# Mutating an antibody Fv against a CSD domain-containing protein

The target was a CSD domain-containing protein: MEEINALIGPSLGKSPTKQPKAKRKPGVVISFDANKGYGFIKGHGRSIFFHINECDEMDTVNIPVGERVSYEVGKDSSGKRCAVNVKSEAKR

The starting Fv, numbered sequentially along each chain, was: VH: QVQLVQSGAEVKKPGASVKVSCKAFGYTFTNYRMHWVRQAPGQGLEWVGWIIVNGGYPNYAQKFQGRVTMTRDTSISTAYMELSRLRSDDTAVYYCARGKSPYYPYNGIDYWGQGTMVTVSS VL: DIQMTQSPSSVSASVGDRVTIACRASQSIDSSVNWYQQRPGKAPQLLIYAASKLQSGVPSRFSGSGSGTDFTLTINSLQPEDFATYYCQQEDYDPGTFGGGTKLEIK

Backbone model:
């Protein structure tokens, strides 16, 4: 059963334990490299790295600069802060 | 073999503008951020801003908002910083410097240009 | 902007001494704290990044530690080439602010 969370850990492969407050943050895409599949999101005095593997319900072929998104702050496989569960807000 | 080479010293009058260039060698220019940091004579380091070279998105310290513009020309691997409405307290050495990580906006600034002295005097 | 308060502003020490330089952030930050050495007339050089990671080519007598608001650089067994000015910097929040510097002098 635990391996299910690891398996469904869709982009993170992270812990199954849901600790309460997933804090969704708004931001704007300020850079995207379509060939490398990553970019940066700006929000509230920070810029934060995202990879397209963390994008959900959005087109990742070419993400335009200026795209409004929401995200959560997580950690990548090396323990560095990154955006996770990134979703476009422009389609709303 | 990473190297950043800056334009030469400038002497300016108050109210003028200065544009400092920084040519990058030995790495893929578009993969990294370029920082600009200044140092007034006998003083400490002051961050002016950075530019994400890929796409050209700049971010400036609040103190310089409205007076600084950071750009780049990827065809010649060169970053620029322009500071307008110069005052005597803008007299400083201006450094360009590369952010260490191509992926993270932190982890230090590892390669620095030689600095460009900008003197503002009447 | 996050202020980085660096202390002391200067320190006198002898070759072989151990010196600790402190840097305090005006609010809690992650471990995105870097340390730089600057010799007179030269550009700064990165010593420590991510609070405690040693930059390539930097001697192991340099070390960094800290979390939250309090960060330190320690130089064990000072060498003649270590007499320089040292700066901390935070990169958790933009702008990436520097401390005021600590001048390390021989004596």
């Amino acid at each position: 059963m635990e391996e299910i969370n690891a398996l469904i850990g869709p982009s993170l492969g992270k812990s199954p334990t849901k600790q309460p407050k997933a804090k969704r943050k708004p931001g704007v895409v300020i850079s995207f490299d379509a060939n490398k599949g990553y970019g940066f999101i700006k929000g509230h005095g920070r810029s934060i790295f995202f990879h397209i593997n963390e994008c959900d319900e959005m087109d990742t072929v070419n993400i335009p600069v200026g795209e409004r998104v929401s995200y959560e702050v997580g950690k990548d496989s090396s323990g560095k802060r990154c955006a996770v569960n990134v979703k476009s807000e422009a389609k709303r | 073999q990473v190297q950043l080479v800056q334009s030469g010293a400038e002497v300016k009058k108050p109210g003028a503008s200065v544009k400092v260039s920084c040519k990058a060698f030995g790495y893929t220019f578009t993969n990294y951020r370029m920082h600009w940091v200044r140092q007034a004579p006998g003083q400490g380091l002051e961050w002016v801003g950075w530019i994400i070279v890929n796409g050209g998105y700049p971010n400036y310290a609040q103190k310089f908002q409205g007076r600084v513009t950071m750009t780049r020309d990827t065809s010649i691997s060169t970053a620029y910083m322009e500071l307008s409405r110069l005052r005597s307290d803008d007299t400083a050495v201006y450094y360009c410097a590369r952010g260490k990580s191509p992926y993270y906006p932190y982890n230090g600034i590892d390669y620095w240009g030689q600095g460009t002295m900008v003197t503002v005097s009447s | 902007d996050i202020q980085m308060t660096q202390s002391p502003s200067s320190v006198s020490a002898s070759v072989g001494d151990r010196v600790t330089i402190a840097c305090r952030a005006s609010q809690s930050i992650d471990s995105s704290v870097n340390w730089y050495q600057q010799r007179p007339g030269k550009a700064p050089q990165l010593l420590i990044y991510a609070a405690s990671k040693l930059q390539s080519g930097v001697p192991s007598r340099f070390s960094g530690s800290g979390s939250g608001t309090d960060f330190t650089l320690t130089i064990n067994s000072l060498q003649p080439e270590d007499f320089a000015t040292y700066y901390c910097q935070q990169e958790d929040y933009d702008p990436g602010t520097f401390g005021g510097g600590t001048k390390l002098e021989i004596k």

All structures and binding outcomes here were computed, and none has been checked by experiment.

## CDR-H1 and CDR-H3

Round 1 combined heavy N31→Y, P102→L and P105→Q, and predicted binding deteriorated sharply versus the starting design, the first baseline. Heavy N31 had hydrogen-bonded to target K36, while the prolines had grazed target Y38, F40 and S47. The variant could not be placed reliably on the target. Losing two prolines may have disturbed the shape of CDR-H3, but no single mutation could be blamed.

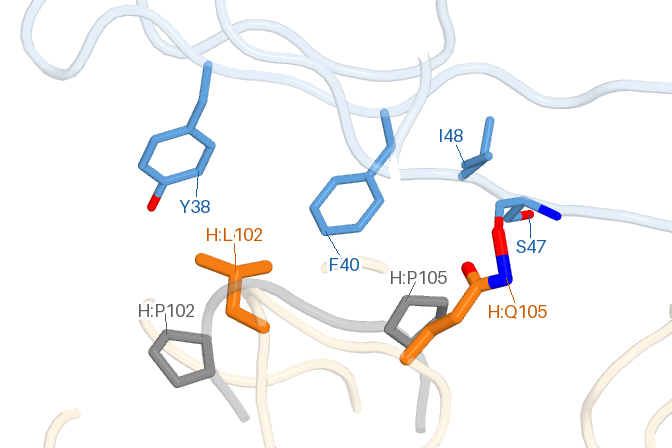
Heavy P105→Q and P102→L near target Y38, F40, S47 and I48, with old side chains gray, new ones orange and target residues blue. Throughout, dashed lines are the polar contacts of just the one model drawn; the discussion ignores those that don't recur across predictions.

Round 2 tried heavy N107→D, and the binder was predicted to be looser than the baseline. The asparagine had only brushed target K80. An acid might seem suited to that lysine, but the variant's pose was too uncertain to explain the loss.

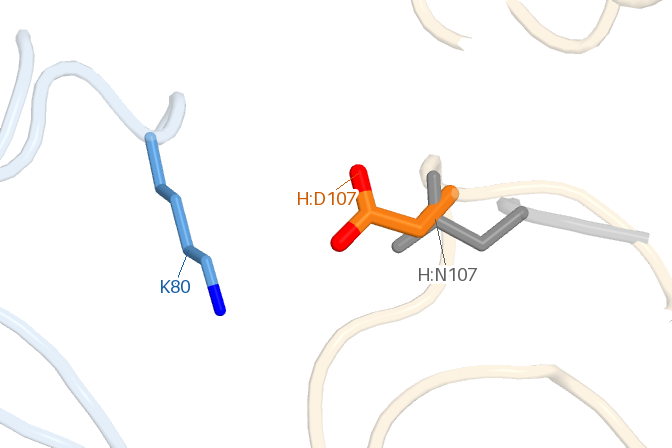
Heavy N107→D beside target K80.

In round 3, heavy N31→D stabilized the modelled complex and became the baseline. The hydrogen bond to target K36 turned into a salt bridge, and heavy Y103 gained packing against target G9. Aspartate is about the size of asparagine, so it probably added charge attraction without needing more room.

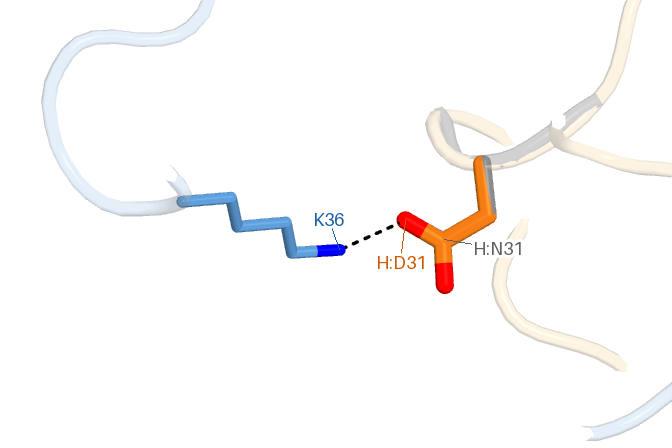
Heavy N31→D beside target K36, with the old binder laid onto the new pose.

Round 4 repeated heavy N107→D on the new baseline, and the predicted interaction lost strength. Heavy D107 formed a salt bridge with target K80, heavy P105 settled against target F40, and light D94 hydrogen-bonded to target S47. However, heavy R33 lost its own bond to that serine. The new contacts may not have repaid that loss and the cost of stripping water from a charged group.

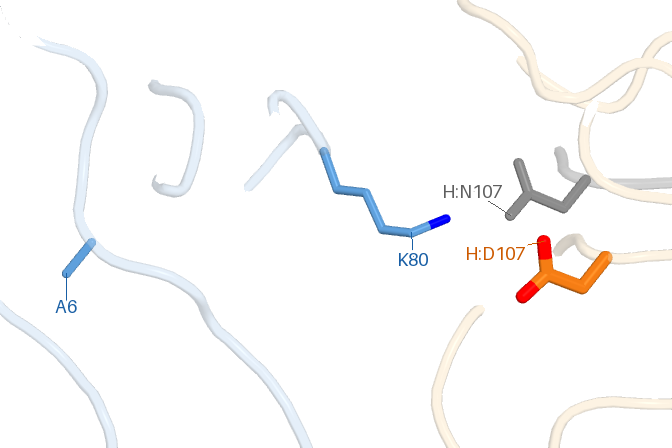
Heavy N107→D with target A6 and K80.

Round 5 made heavy R33→H, and computed binding fell far below the baseline. The arginine had hydrogen-bonded to target S47, and no dependable pose emerged with histidine. Being shorter and mostly uncharged, histidine probably could not take over that role.

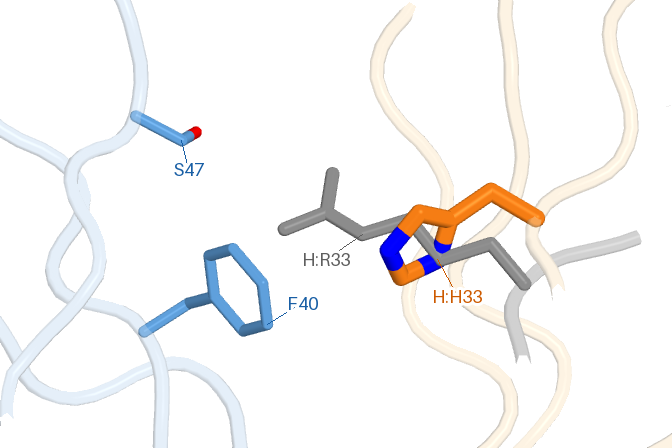
Heavy R33→H near target F40 and S47.

## CDR-H3 and the light-chain loops

Round 6 combined heavy Y106→E, heavy N107→D and light D30→F, giving a binder predicted to be tighter than the baseline. Heavy Y106 had lain against target R81 and hydrogen-bonded to its backbone, whereas the glutamate formed a salt bridge with target R46. Light F30 packed against target R81 in place of the aspartate's salt bridge, and heavy D107 paired with target K80.

Elsewhere, light D92 and Y93 let go of target R46, while light D94 gained a salt bridge to target K42. Heavy Y103 bonded to the backbone of target G9, and heavy Y104 packed against target D76. All three mutations were carried forward. Since heavy N107→D alone had twice been unfavorable, the gain presumably came from its companions or from the combination.

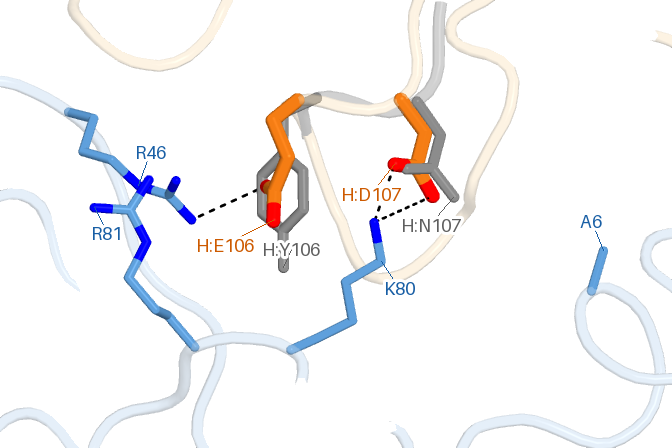
Heavy Y106→E and N107→D among target A6, R46, K80 and R81.

In round 7, light E91→M stabilized the modelled complex further and joined the baseline. Neither side chain made lasting contact with the target, and light D94 lost its contacts with target K42 and R46, so the contacts did not explain the gain. Methionine may have sat more comfortably within the antibody than a charged residue did.

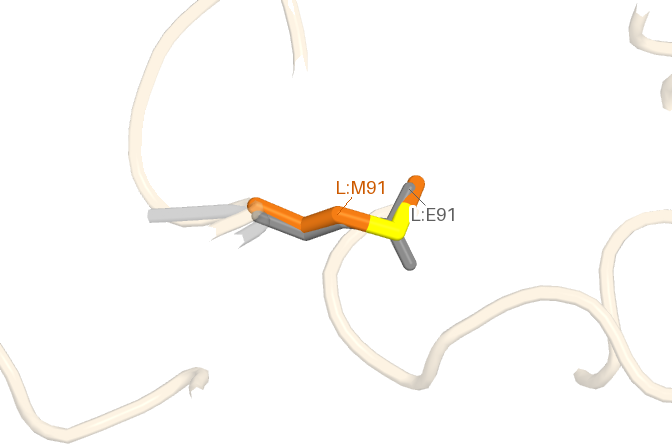
Light E91→M, with no target residue close enough to be drawn.

## Around target I30 and F40

Round 8 introduced heavy Y57→R, and the predicted interaction lost strength against the baseline. The tyrosine had rested on target I30 and K42, but arginine kept only I30. Heavy I52 also lost its packing with target F40, and heavy N59 its hydrogen bond to target K42. A positive side chain was probably a poor substitute for a ring beside that lysine.

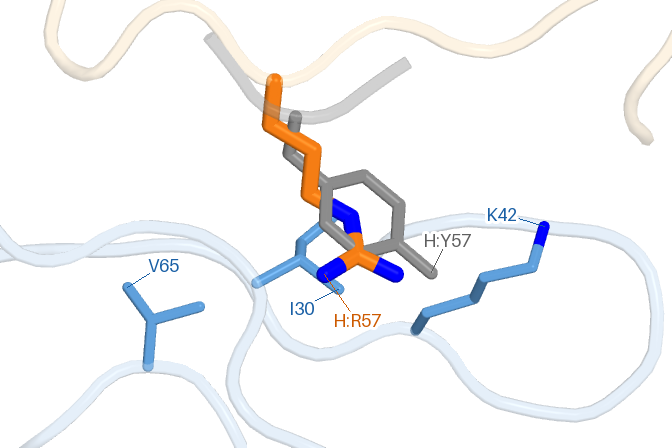
Heavy Y57→R near target I30, K42 and V65.

Round 9 combined heavy R33→L, heavy I52→L and light F30→D, and predicted binding deteriorated steeply. Heavy L33 could not keep the hydrogen bond to target S47. Heavy I52 had fitted against target I30, S31 and F40, whereas leucine merely skimmed S31 and Y38. Light D30 formed salt bridges with target R46 and R81, and some packing shifted elsewhere. The two heavy-chain losses seemed the likeliest cause, although neither was tested alone.

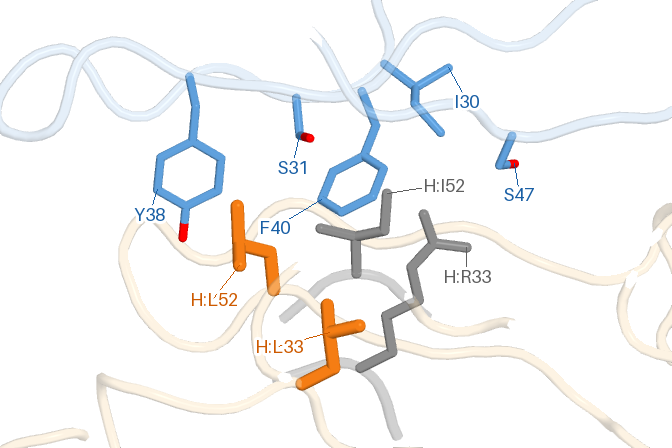
Heavy I52→L and R33→L facing target I30, S31, Y38, F40 and S47.

Round 10 tried heavy P102→G, and the binder was expected to be far looser than the baseline. Proline had touched target Y38 and F40 only lightly. Glycine kept a faint contact with F40, while heavy Y104 came away from target P10. So large a penalty for so little direct contact suggested that the rigid proline held CDR-H3 in shape for its neighbors.

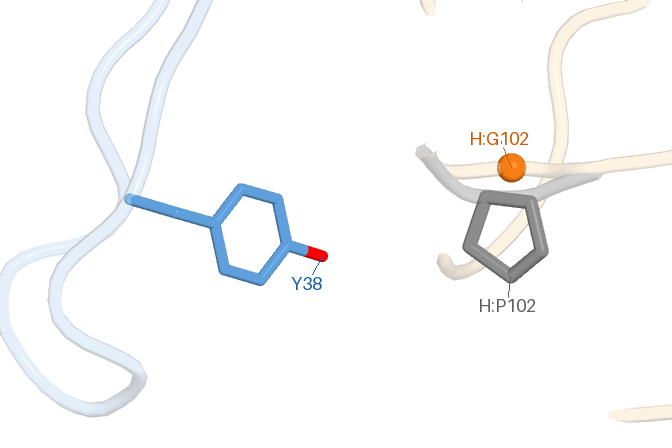
Heavy P102→G beside target Y38.

In round 11, heavy Y57→I destabilized the modelled complex. Isoleucine kept target I30 and reached V65 but gave up K42, and heavy I52 again lost target F40. A charged and an aliphatic replacement had now shed the same packing, which suggested that this position needed the broad face of an aromatic ring.

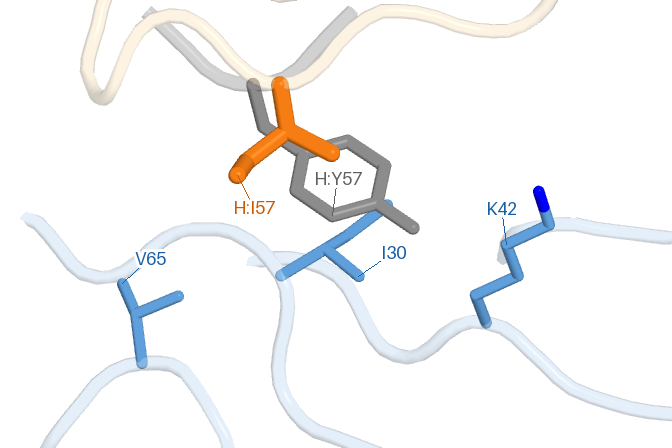
Heavy Y57→I near target I30, K42 and V65.

## Charged and polar contacts on both chains

Round 12 combined light F30→I, D92→A and D94→I, and the predicted interaction lost much of its strength. In the baseline, light F30 had packed against target R81, light D92 had formed a salt bridge with it, and light D94 had shared a backbone hydrogen bond with target G45. The variant gave no trustworthy pose. Removing two acids and a ring plausibly left a poor match for this basic patch.

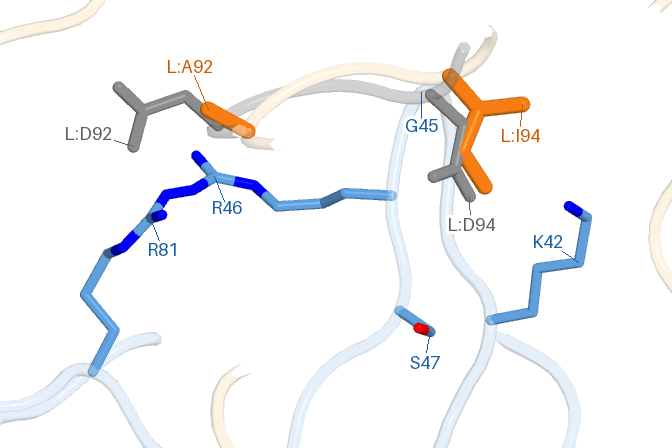
Light D94→I and D92→A near target K42, G45, R46, S47 and R81, with the variant laid onto the earlier design's pose.

Round 13 made heavy R33→E, and computed binding deteriorated severely versus the baseline. The mutation shortened the side chain that had bonded to target S47 and reversed its charge, and the new contacts could not be established. Although the target offered several basic residues, an acid was evidently not welcome everywhere.

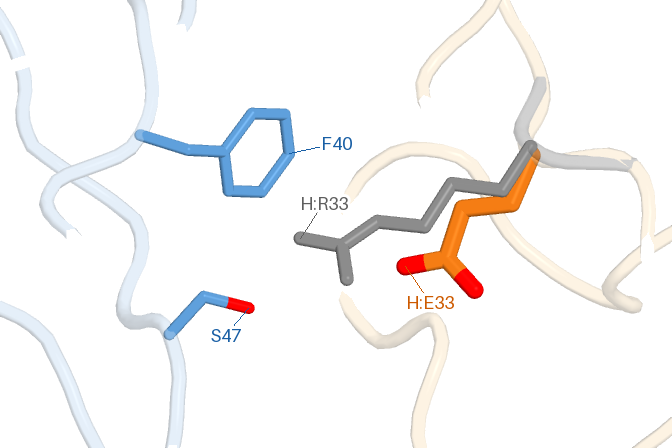
Heavy R33→E near target F40 and S47, with the variant laid onto the earlier design's pose.

Round 14 brought together heavy N59→Y, heavy Y104→M and light D92→E, and the binder was predicted to be looser. Heavy Y59 leaned on target K42 where asparagine had hydrogen-bonded to it. Heavy M104 kept the packing with target P10 and K80 but lost the tyrosine's hydrogen bonds to D76 and S78. Light E92 paired with target R46 as well as R81, and heavy P105 met target F40. The lost hydrogen bonds may have outweighed these additions.

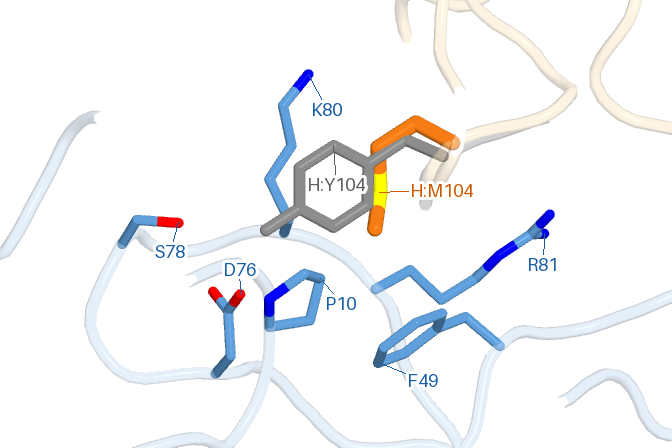
Heavy Y104→M among target P10, F49, D76, S78, K80 and R81.

In round 15, heavy Y57→F, light F30→D and light D92→G left the predicted stability of the complex about unchanged, and the baseline was kept. Heavy F57 preserved the packing with target I30 and K42, consistent with the ring mattering more than the hydroxyl. Light G92 gave up the salt bridge to target R81, but light D30 supplied one. Light Y93 regained target R46, while heavy N59 lost its bond to target K42. These exchanges may have roughly cancelled.

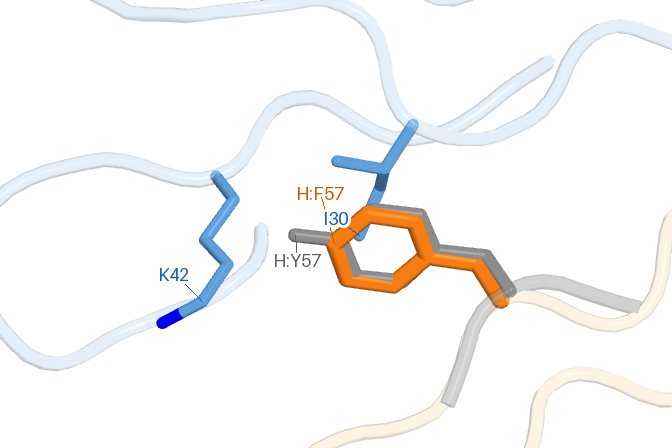
Heavy Y57→F against target I30 and K42.

## The heavy chain at target Y38 and K42

Round 16 tested heavy Y103→F, and the predicted interaction kept about the strength of the baseline, which stayed in place. Phenylalanine still lay against target P10, Y38 and F49, losing only G9. The ring therefore appeared to do most of the work here.

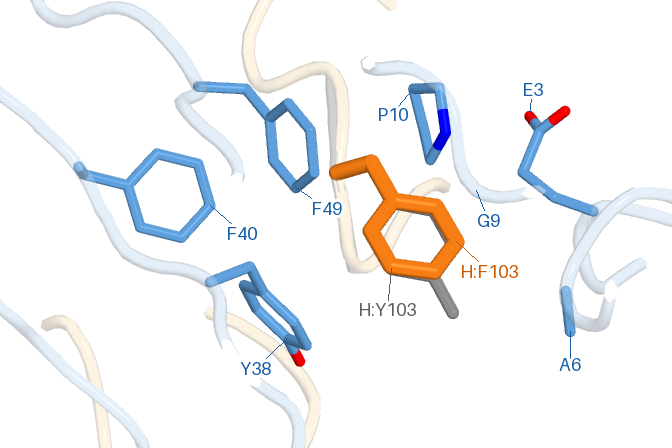
Heavy Y103→F with nearby target residues including G9, P10, Y38, F40 and F49.

Round 17 made heavy N59→P, and predicted binding dropped far below the baseline. Proline lost the hydrogen bond to target K42 and found no stable contact of its own. Heavy Y57 traded its packing with target I30 for a backbone hydrogen bond, heavy P105 met target F40, and light D94 replaced heavy R33 as the partner of target S47. Proline restricts the backbone and lacks an amide hydrogen, so it may have distorted CDR-H2 and shifted the wider interface.

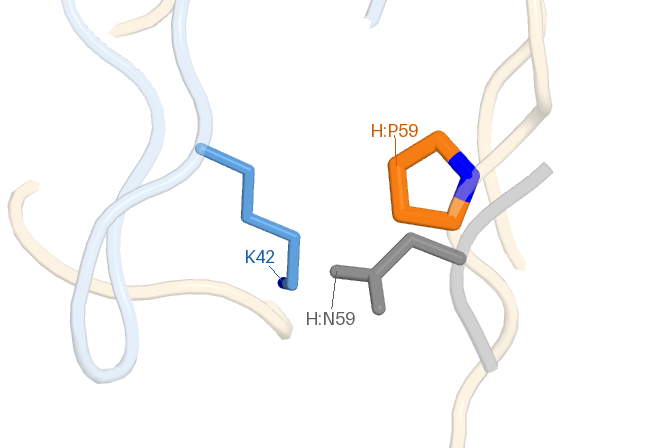
Heavy N59→P beside target K42.

## The whole interface

The best design was the baseline set in round 7, carrying heavy N31→D, Y106→E and N107→D with light D30→F and E91→M. Its interface was modelled with confidence, and it was predicted to bind far better than the start.

Its sequence was: VH: QVQLVQSGAEVKKPGASVKVSCKAFGYTFTDYRMHWVRQAPGQGLEWVGWIIVNGGYPNYAQKFQGRVTMTRDTSISTAYMELSRLRSDDTAVYYCARGKSPYYPEDGIDYWGQGTMVTVSS VL: DIQMTQSPSSVSASVGDRVTIACRASQSIFSSVNWYQQRPGKAPQLLIYAASKLQSGVPSRFSGSGSGTDFTLTINSLQPEDFATYYCQQMDYDPGTFGGGTKLEIK

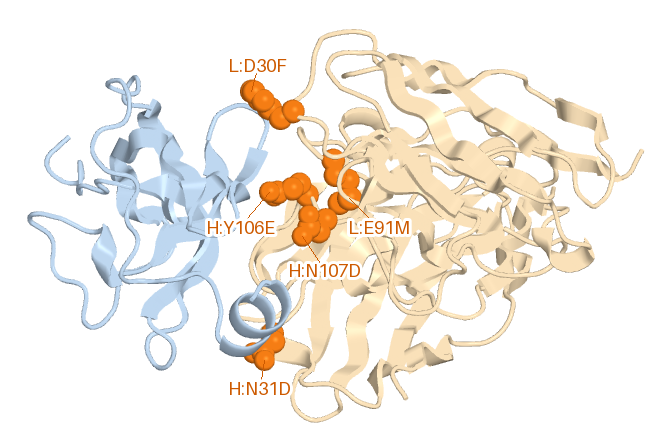
The final complex, with the target pale blue, the binder pale orange and the side chains that differ from the start as orange spheres.

The predictions favored close packing over the target's hydrophobic face: isoleucine at heavy 52 against target I30, S31 and F40, an aromatic ring at heavy 57 against target I30 and K42, and another at heavy 103 against target P10, Y38 and F49. Around these, they favored hydrogen bonds from heavy R33 to target S47, heavy N59 to target K42, and heavy Y104 to target D76 and S78. Heavy N54 bonded to target D33 but was never varied, and heavy I52 and Y104 were changed only in combinations.

The target's basic residues were best met by selectively placed acids, most clearly heavy D31 opposite target K36. Heavy E106 and D107 were favored as a set with light F30, which shared target R81 with light D92. Away from direct contact, methionine was preferred to glutamate at light 91.

The predictions argued against replacing heavy R33, removing the ring at heavy 57, putting glycine at heavy 102 or proline at heavy 59, and stripping the light-chain contacts of their ring and acids together. They also argued against judging a mutation by one new salt bridge, since several variants gained one and still fared worse.